User: The target is a xylose isomerase-like TIM barrel domain-containing protein from a Clostridia bacterium, possibly just one domain of it. The binder is a nanobody.

Target: MSYEDQRKSVIDTLSEASKIVENAGITLILEPLNSLVNIAHKGHKGCFLNSAREGAKIIREINHKSIQLLFDIYHMQIMEGNVLSTIENNIDIISHIEGAGVPGRHELWMGELNYSNIIKRINELGYKEYFGLEYLPTVDSEKSLEMTKELLSC

Starting nanobody: QVQLQESGGGLVQAGGSLRLSCAAAGRTDDLAIMGWFRQAPGKEREFVGTMDLINGNTYYADSVKGRFIISRDNAKNTVYLQMNSLKPEDTAVYYCAALDLSVRRGSLSVYWGQGTQVTVSS

Predicted complex (target, then binder):
């Protein structure tokens, strides 16, 4: 099945599903995933949708308010980089943002990303939707969450 | 890979009741939502109500709220629509719909039944 055939199938299916959910207050969330890391819980080798740029094009083509983008900073730093610019350009269709450190998918202070600055910029954009954490703790989970909460309070 | 079969339609007097059933067969493990739509002659298909099969929450169109009740029998993979206080305006073909969402496979499928006629006479 070609890329264009898969793309058309996704658009057709999401368009039809939007009719099922539009009156029930349900939003369908499209999540692009990284396809480069071949470790359980850190990558999804072979997934069709591995680009927020392509995901955004699909969502805008469907043009239905019940279809929104999940922007996973961990996955998209691996695949595309340019994380802040991509969030800014697509804030109108993003209803979920997730984060973890890159590399390793650990706590937000781990790795190459400046999450204090990222979170500050997201707040400046007026983002009030969901911000999730999906990471592999390097310390006790309760302590890890407490340290993460302090970072997010900036 | 999911087949939906509606039953229970028929002719009923205004003020009466009917119960529709939608039995799901095939690979039903990943069904996330089941619900009901209806279409009167010469009109567009309209939403009636849905049930979130994971948490049991139900959602209804304003025109049926308080009169229609969605329930389920998990053992039979069946969703019901109890229609009370029926009005001539409720006359339509009623369709069952299901949303199949496989989180593991990242796939989404929509299924429709063939429809069952409900006629409410005045």
């Amino acid at each position: 099945m070609s890329y264009e055939d898969q793309r058309k199938s996704v658009i057709d299916t999401l368009s039809e599903a939007s009719k099922i959910v539009e009156n029930a207050g349900i939003t369908l969330i499209l999540e692009p995933l990284n396809s480069l890391v071949n470790i359980a819980h850190k990558g999804h080798k072979g997934c069709f949708l591995n680009s927020a740029r392509e995901g955004a094009k699909i969502i805008r083509e469907i043009n239905h308010k019940s279809i929104q983008l999940l922007f996973d900073i961990y996955h998209m730093q691996i695949m595309e980089g340019n994380v802040l610019s991509t969030i800014e350009n697509n804030i109108d269709i993003i209803s979920h943002i997730e984060g973890a450190g890159v590399p390793g998918r650990h706590e937000l202070w781990m790795g190459e990303l400046n999450y204090s600055n990222i979170i500050k910029r997201i707040n400046e954009l007026g983002y009030k939707e969901y911000f999730g954490l999906e990471y592999l703790p390097t310390v006790d989970s309760e302590k890890s969450l407490e340290m993460t909460k302090e970072l997010l309070s900036c | 890979q999911v087949q939906l079969q509606e039953s229970g339609g028929g002719l009923v007097q205004a003020g009466g009741s009917l119960r529709l059933s939608c039995a799901a067969a095939g690979r039903t493990d990943d069904l996330a939502i089941m619900g009901w739509f209806r279409q009167a002659p010469g009109k567009e298909r309209e939403f009636v109500g849905t049930m979130d099969l994971i948490n049991g929450n139900t959602y209804y169109a304003d025109s049926v709220k308080g009169r229609f009740i969605i329930s389920r029998d998990n053992a039979k993979n069946t969703v019901y629509l109890q229609m009370n206080s029926l009005k001539p305006e409720d006359t339509a073909v009623y369709y069952c719909a299901a949303l199949d969402l496989s989180v593991r496979r990242g796939s989404l499928s929509v299924y429709w039944g063939q429809g069952t006629q409900v006629t409410v006479s005045s």

Where is the site?

Reply: It spans the target's helical stretch from V10 to A24, the strand from L28 to E31, and nearby loops and strands. Numbering is sequential along each chain, with no antibody scheme. Every structure and outcome here is a model's prediction, not an experimental result.

User: If L99->P and L108->V go into the binder's CDR3, is the complex more or less stable?

Reply: Less stable, as predicted. Neither the start nor this variant settles into a reliable pose, so contacts cannot explain the loss. The start remains the incumbent, the best design so far.

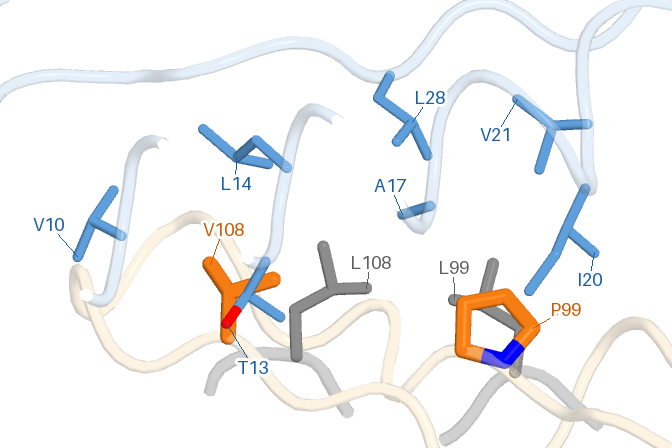
Binder replacements L99->P and L108->V with target L14, A17 and I20; old side chains are gray, new ones orange and target residues blue. Here and below, any dashes link polar atoms that lie close in one sampled model; the text counts only contacts that most of the models share.

User: How does a variant with L108->M and S109->P in CDR3 bind compared with the incumbent?

Reply: It is predicted to bind more weakly and is dropped. Its placement is also uncertain, so neither replacement can be tied to a contact.

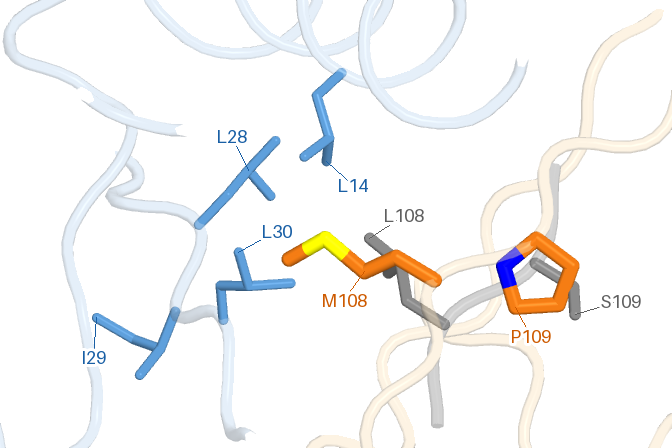
L108->M and S109->P with target L14, L28 and L30, the old binder laid onto the new pose.

User: True or false: L99->P alone boosts affinity.

Reply: False; computed affinity goes down, and the start stays. Proline restricts the backbone and removes a hydrogen-bond donor, but without a trustworthy pose the cause is unclear.

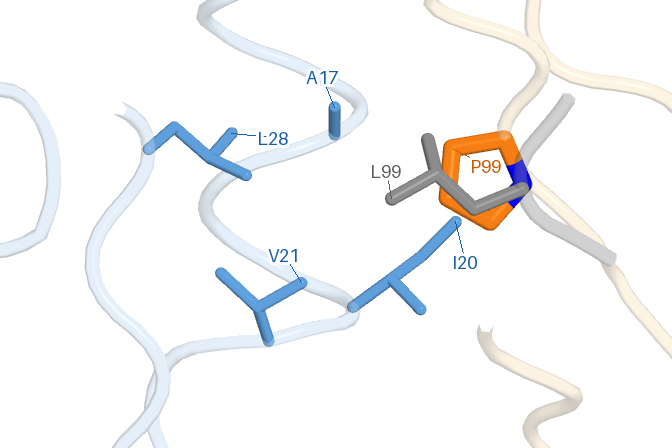
L99->P with target A17, I20, V21 and L28.

User: Is Y59->V in CDR2, together with L99->F, harmful or helpful?

Reply: Harmful in the model, so the pair is discarded. One position loses an aromatic ring and the other gains one, but no dependable interface emerges to interpret.

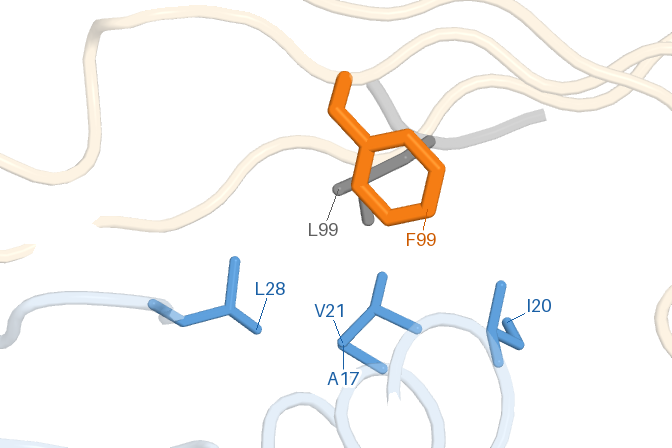
L99->F with target A17, I20, V21 and L28.

User: With Y59->K, is the complex more or less stable?

Reply: More stable by prediction, and this variant becomes the incumbent. A credible pose appears, with binder K59 against target N23 and A24 at the end of the helix. It forms no salt bridge, so its long side chain may serve mainly as a packing surface.

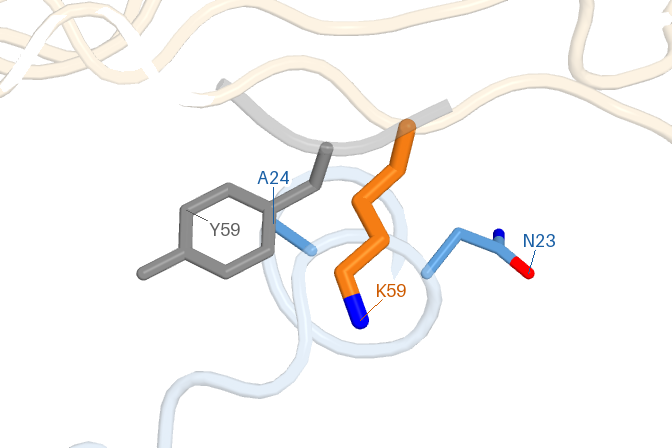
Y59->K with target N23 and A24.

User: Describe how a variant with I33->Y in CDR1, T50->V in CDR2 and L108->V binds.

Reply: Far more weakly than the incumbent, the model says, and it is set aside. In the incumbent, binder I33 rests on target I20, V21 and I26, binder T50 grazes I20, N23 and A24, and binder L108 lies on T13, L14 and A17. The variant loses its defined pose altogether. Tyrosine may crowd the hydrophobic patch, but the three replacements cannot be separated.

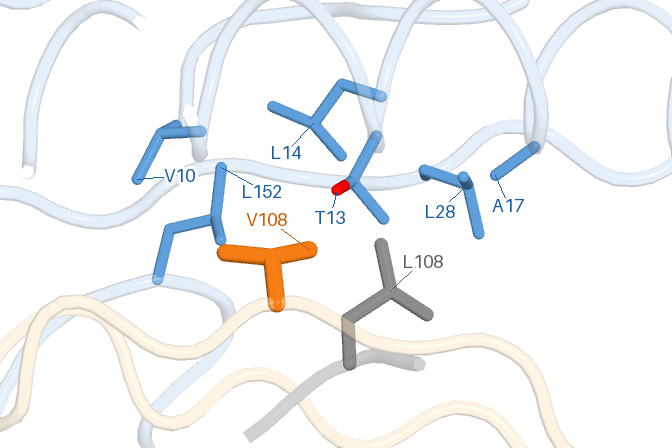
L108->V with target V10, T13, L14 and A17.

User: True or false: S102->R with R105->G, both in CDR3, boosts affinity.

Reply: True; predicted affinity rises, and both are carried forward. Neither old residue holds a steady contact. Now binder R102 packs against target I29 and L70 and forms salt bridges with E31, E98 and E134, an acidic cluster well suited to arginine. Binder G105 makes backbone hydrogen bonds with target E31 and L49.

The pose also shifts. Binder L101 gains packing on target I26 and a backbone hydrogen bond with I29, binder T50 settles on A24, and binder L108 leaves A17. Either replacement, or both, could drive the gain.

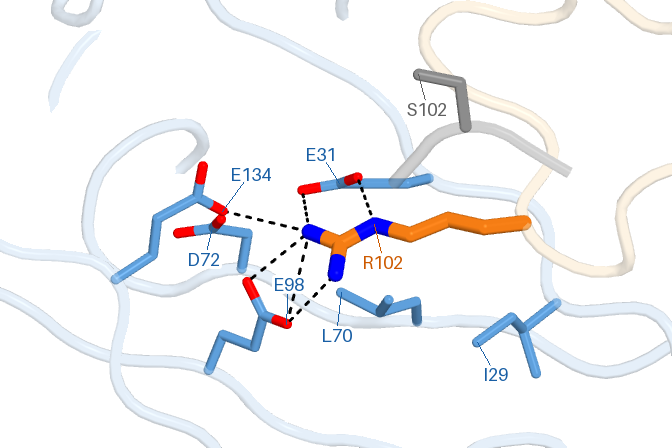
S102->R with target E31, E98 and E134, the old binder laid onto the new pose.

User: Are L101->I, R102->A and V110->T, all in CDR3, harmful or helpful together?

Reply: Very harmful in the prediction, and none is kept. Binder I101 retains the backbone bond to target I29 but loses the packing on I26. Binder A102 still touches I29 but gives up L70 and the salt bridges. The more polar binder T110 loses valine's hold on target E16, A17 and I20. The lost charge pairing is a plausible cause, though it is not isolated.

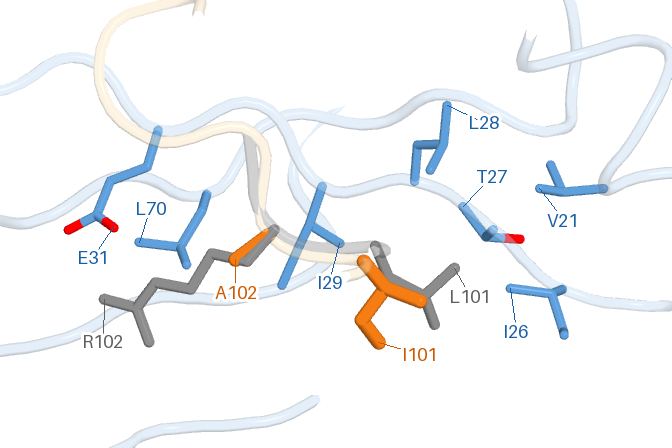
R102->A and L101->I with target I26, I29, E31 and L70.

User: If L99->P goes into the present incumbent, is the complex more or less stable?

Reply: Much less stable, as computed, so leucine stays. Binder L99 packs against target A17, whereas proline only brushes V21. In this setting the short ring seems to sit poorly against the helix.

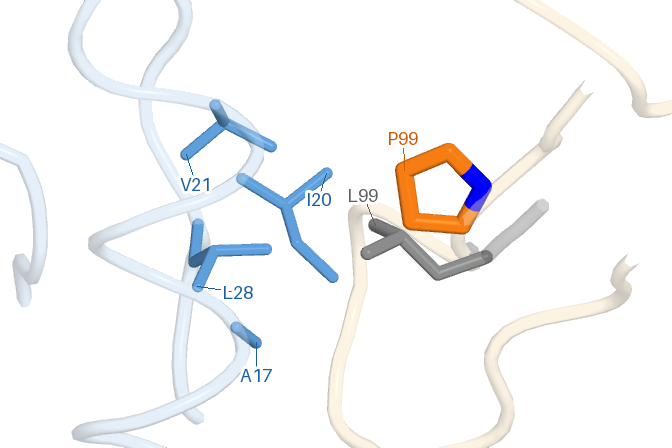
L99->P with target A17, I20, V21 and L28.

User: How does the I33->V variant bind compared with the incumbent?

Reply: It is expected to bind more tightly and takes over as incumbent. Both side chains pack against target I26, so the contacts do not explain the gain. Valine may simply fit more easily with one carbon fewer.

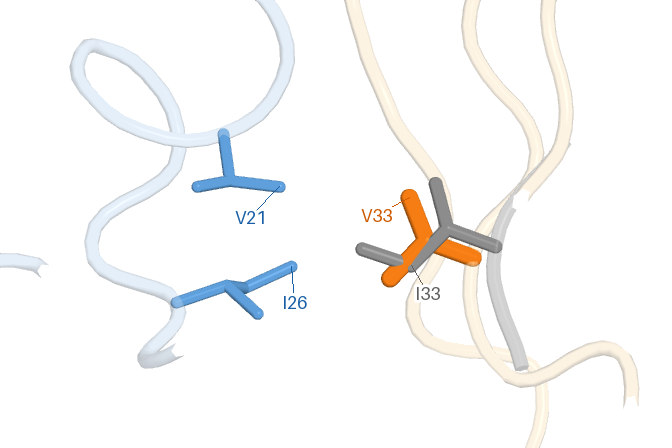
I33->V with target V21 and I26.

User: True or false: L101->Y with R104->N, in CDR3, boosts affinity.

Reply: False; modelled affinity falls, and the incumbent holds. Binder Y101 keeps the backbone bond to target I29, but its packing moves from I26 to I29. Binder R104 has a salt bridge with target E31, while neutral asparagine only skims E31 and L33. Either change could be costly.

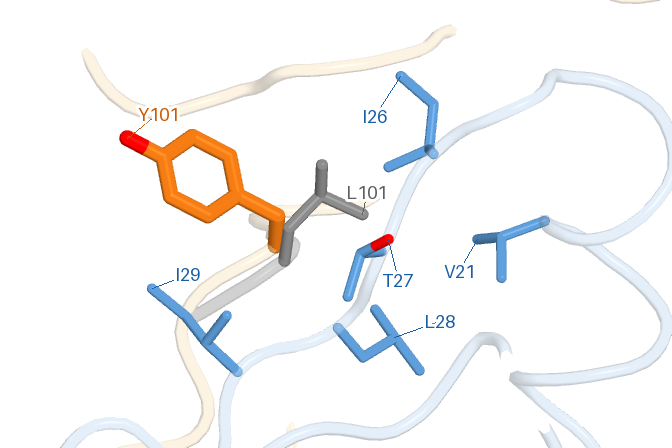
L101->Y with target I26, L28 and I29.

User: Is V103->I in CDR3 harmful or helpful?

Reply: Harmful, by prediction, so valine stays. Both residues pack against target L14, I29 and L30 and make backbone hydrogen bonds with I29 and E31. Isoleucine adds target L28, and binder L108 picks up L14, so lost contacts are not the explanation. The extra bulk may strain the pairing with the strand.

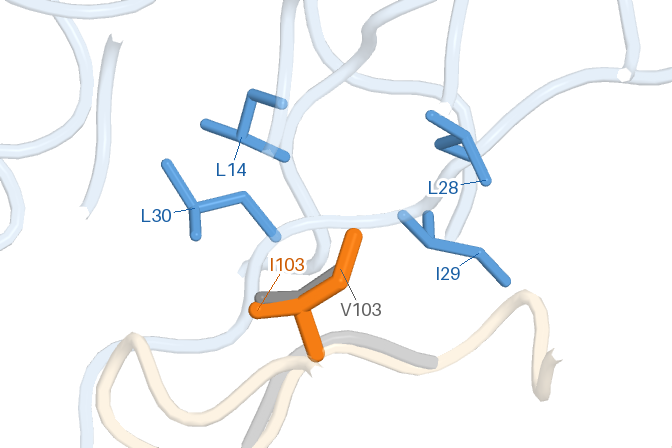
V103->I with target L14, L28, I29 and L30.

User: With G105->M in the binder, is the complex more or less stable?

Reply: Far less stable in the model, and glycine is retained. Binder G105 bonds through its backbone to target E31 and L49, while methionine leaves no reliable pose. Since the original arginine makes no steady contact here either, the position probably needs glycine's small size or backbone freedom.

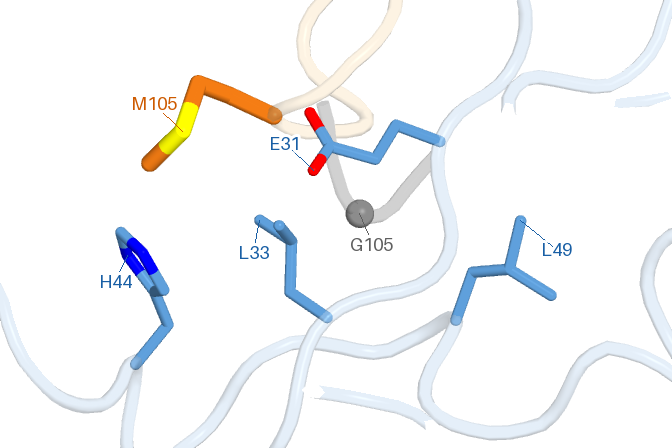
G105->M with target E31, L33, H44 and L49.

User: Describe how a variant with K59->Y, L99->P and L108->V binds.

Reply: More tightly, according to the prediction, and it becomes the incumbent. Binder Y59 covers target N23 as well as A24, where lysine by now touches only A24. Binder P99 keeps leucine's current contacts with A17 and I20 and trades V21 for L28. Binder V108 meets V10, T13 and L14, where leucine reaches only T13.

Elsewhere, binder V33 gains target I20, binder T50 hydrogen-bonds to the I20 backbone, and binder W112 packs against E16. Binder V103 loses its packing on L14 and I29.

No single replacement can take the credit. The first variant has these same residues at 59, 99 and 108 yet fares worse than the start, so their value appears to depend on binder V33, R102 and G105, singly or together.

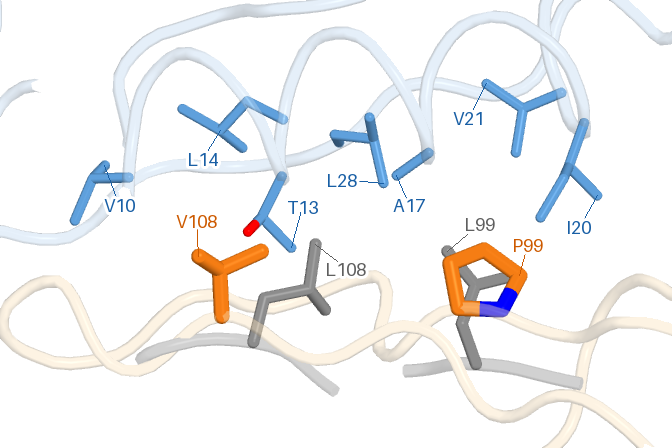
L99->P and L108->V with target V10, T13, L14, A17, I20 and L28.

User: True or false: I54->R in CDR2 boosts affinity.

Reply: False; predicted affinity drops, and the incumbent stands. Binder I54 has no steady target contact, and arginine just grazes target I26 without finding an acidic partner. These contacts say little about why it loses.

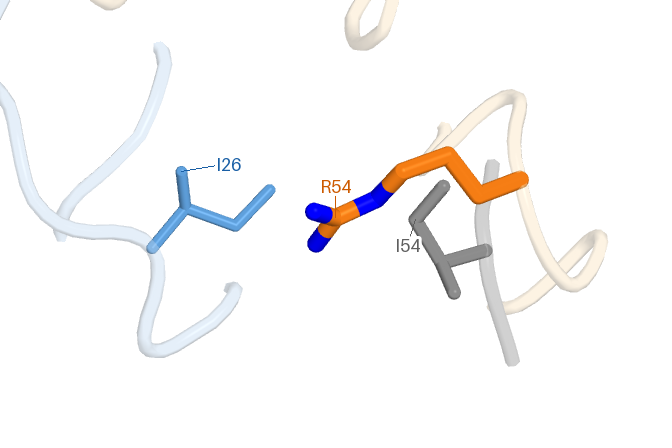
I54->R with target I26.

User: Which design is best overall?

Reply: The one carrying I33->V, L99->P, S102->R, R105->G and L108->V, with Y59 restored. It is predicted to bind far better than the start, with a confidently modelled interface.

Final nanobody: QVQLQESGGGLVQAGGSLRLSCAAAGRTDDLAVMGWFRQAPGKEREFVGTMDLINGNTYYADSVKGRFIISRDNAKNTVYLQMNSLKPEDTAVYYCAAPDLRVRGGSVSVYWGQGTQVTVSS

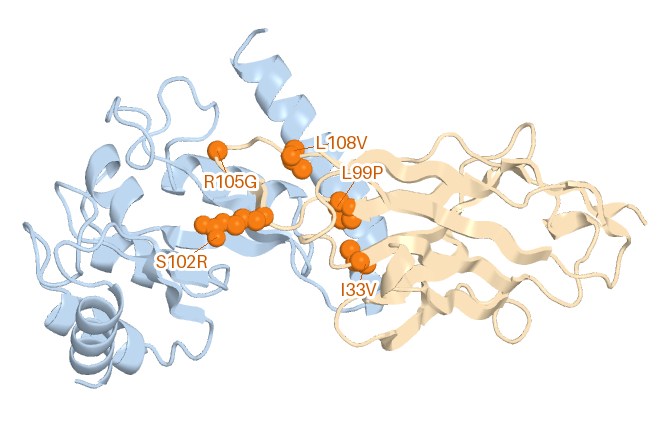
The whole final complex, with the target pale blue, the binder pale orange and side chains that differ from the start as orange spheres.

User: What does this target want from a binder?

Reply: The predictions favor a CDR3 that pairs with the target's strand, with binder L101, V103 and G105 making backbone bonds to target I29, E31 and L49. They favor leucine at 101, valine at 103 and glycine at 105. Positive side chains at binder 102 and 104 complement the acids: R102 meets target E31, E98 and E134, and R104 meets E31 and E134, although it lies close to the target's own R105.

Along the helix and target I26, they favor compact nonpolar residues: binder V33, P99, V108 and V110. Binder T50 bonds to the target I20 backbone, and binder Y59 covers N23 and A24. The framework contributes too, with F37 and F47 on the helix and R45 and W112 engaging target E16.

The predictions disfavor extra bulk at binder 103 or 105, arginine at 54, and combinations that remove the charge at 102 or 104. Proline at 99 is disfavored on its own and succeeds only alongside the other final residues.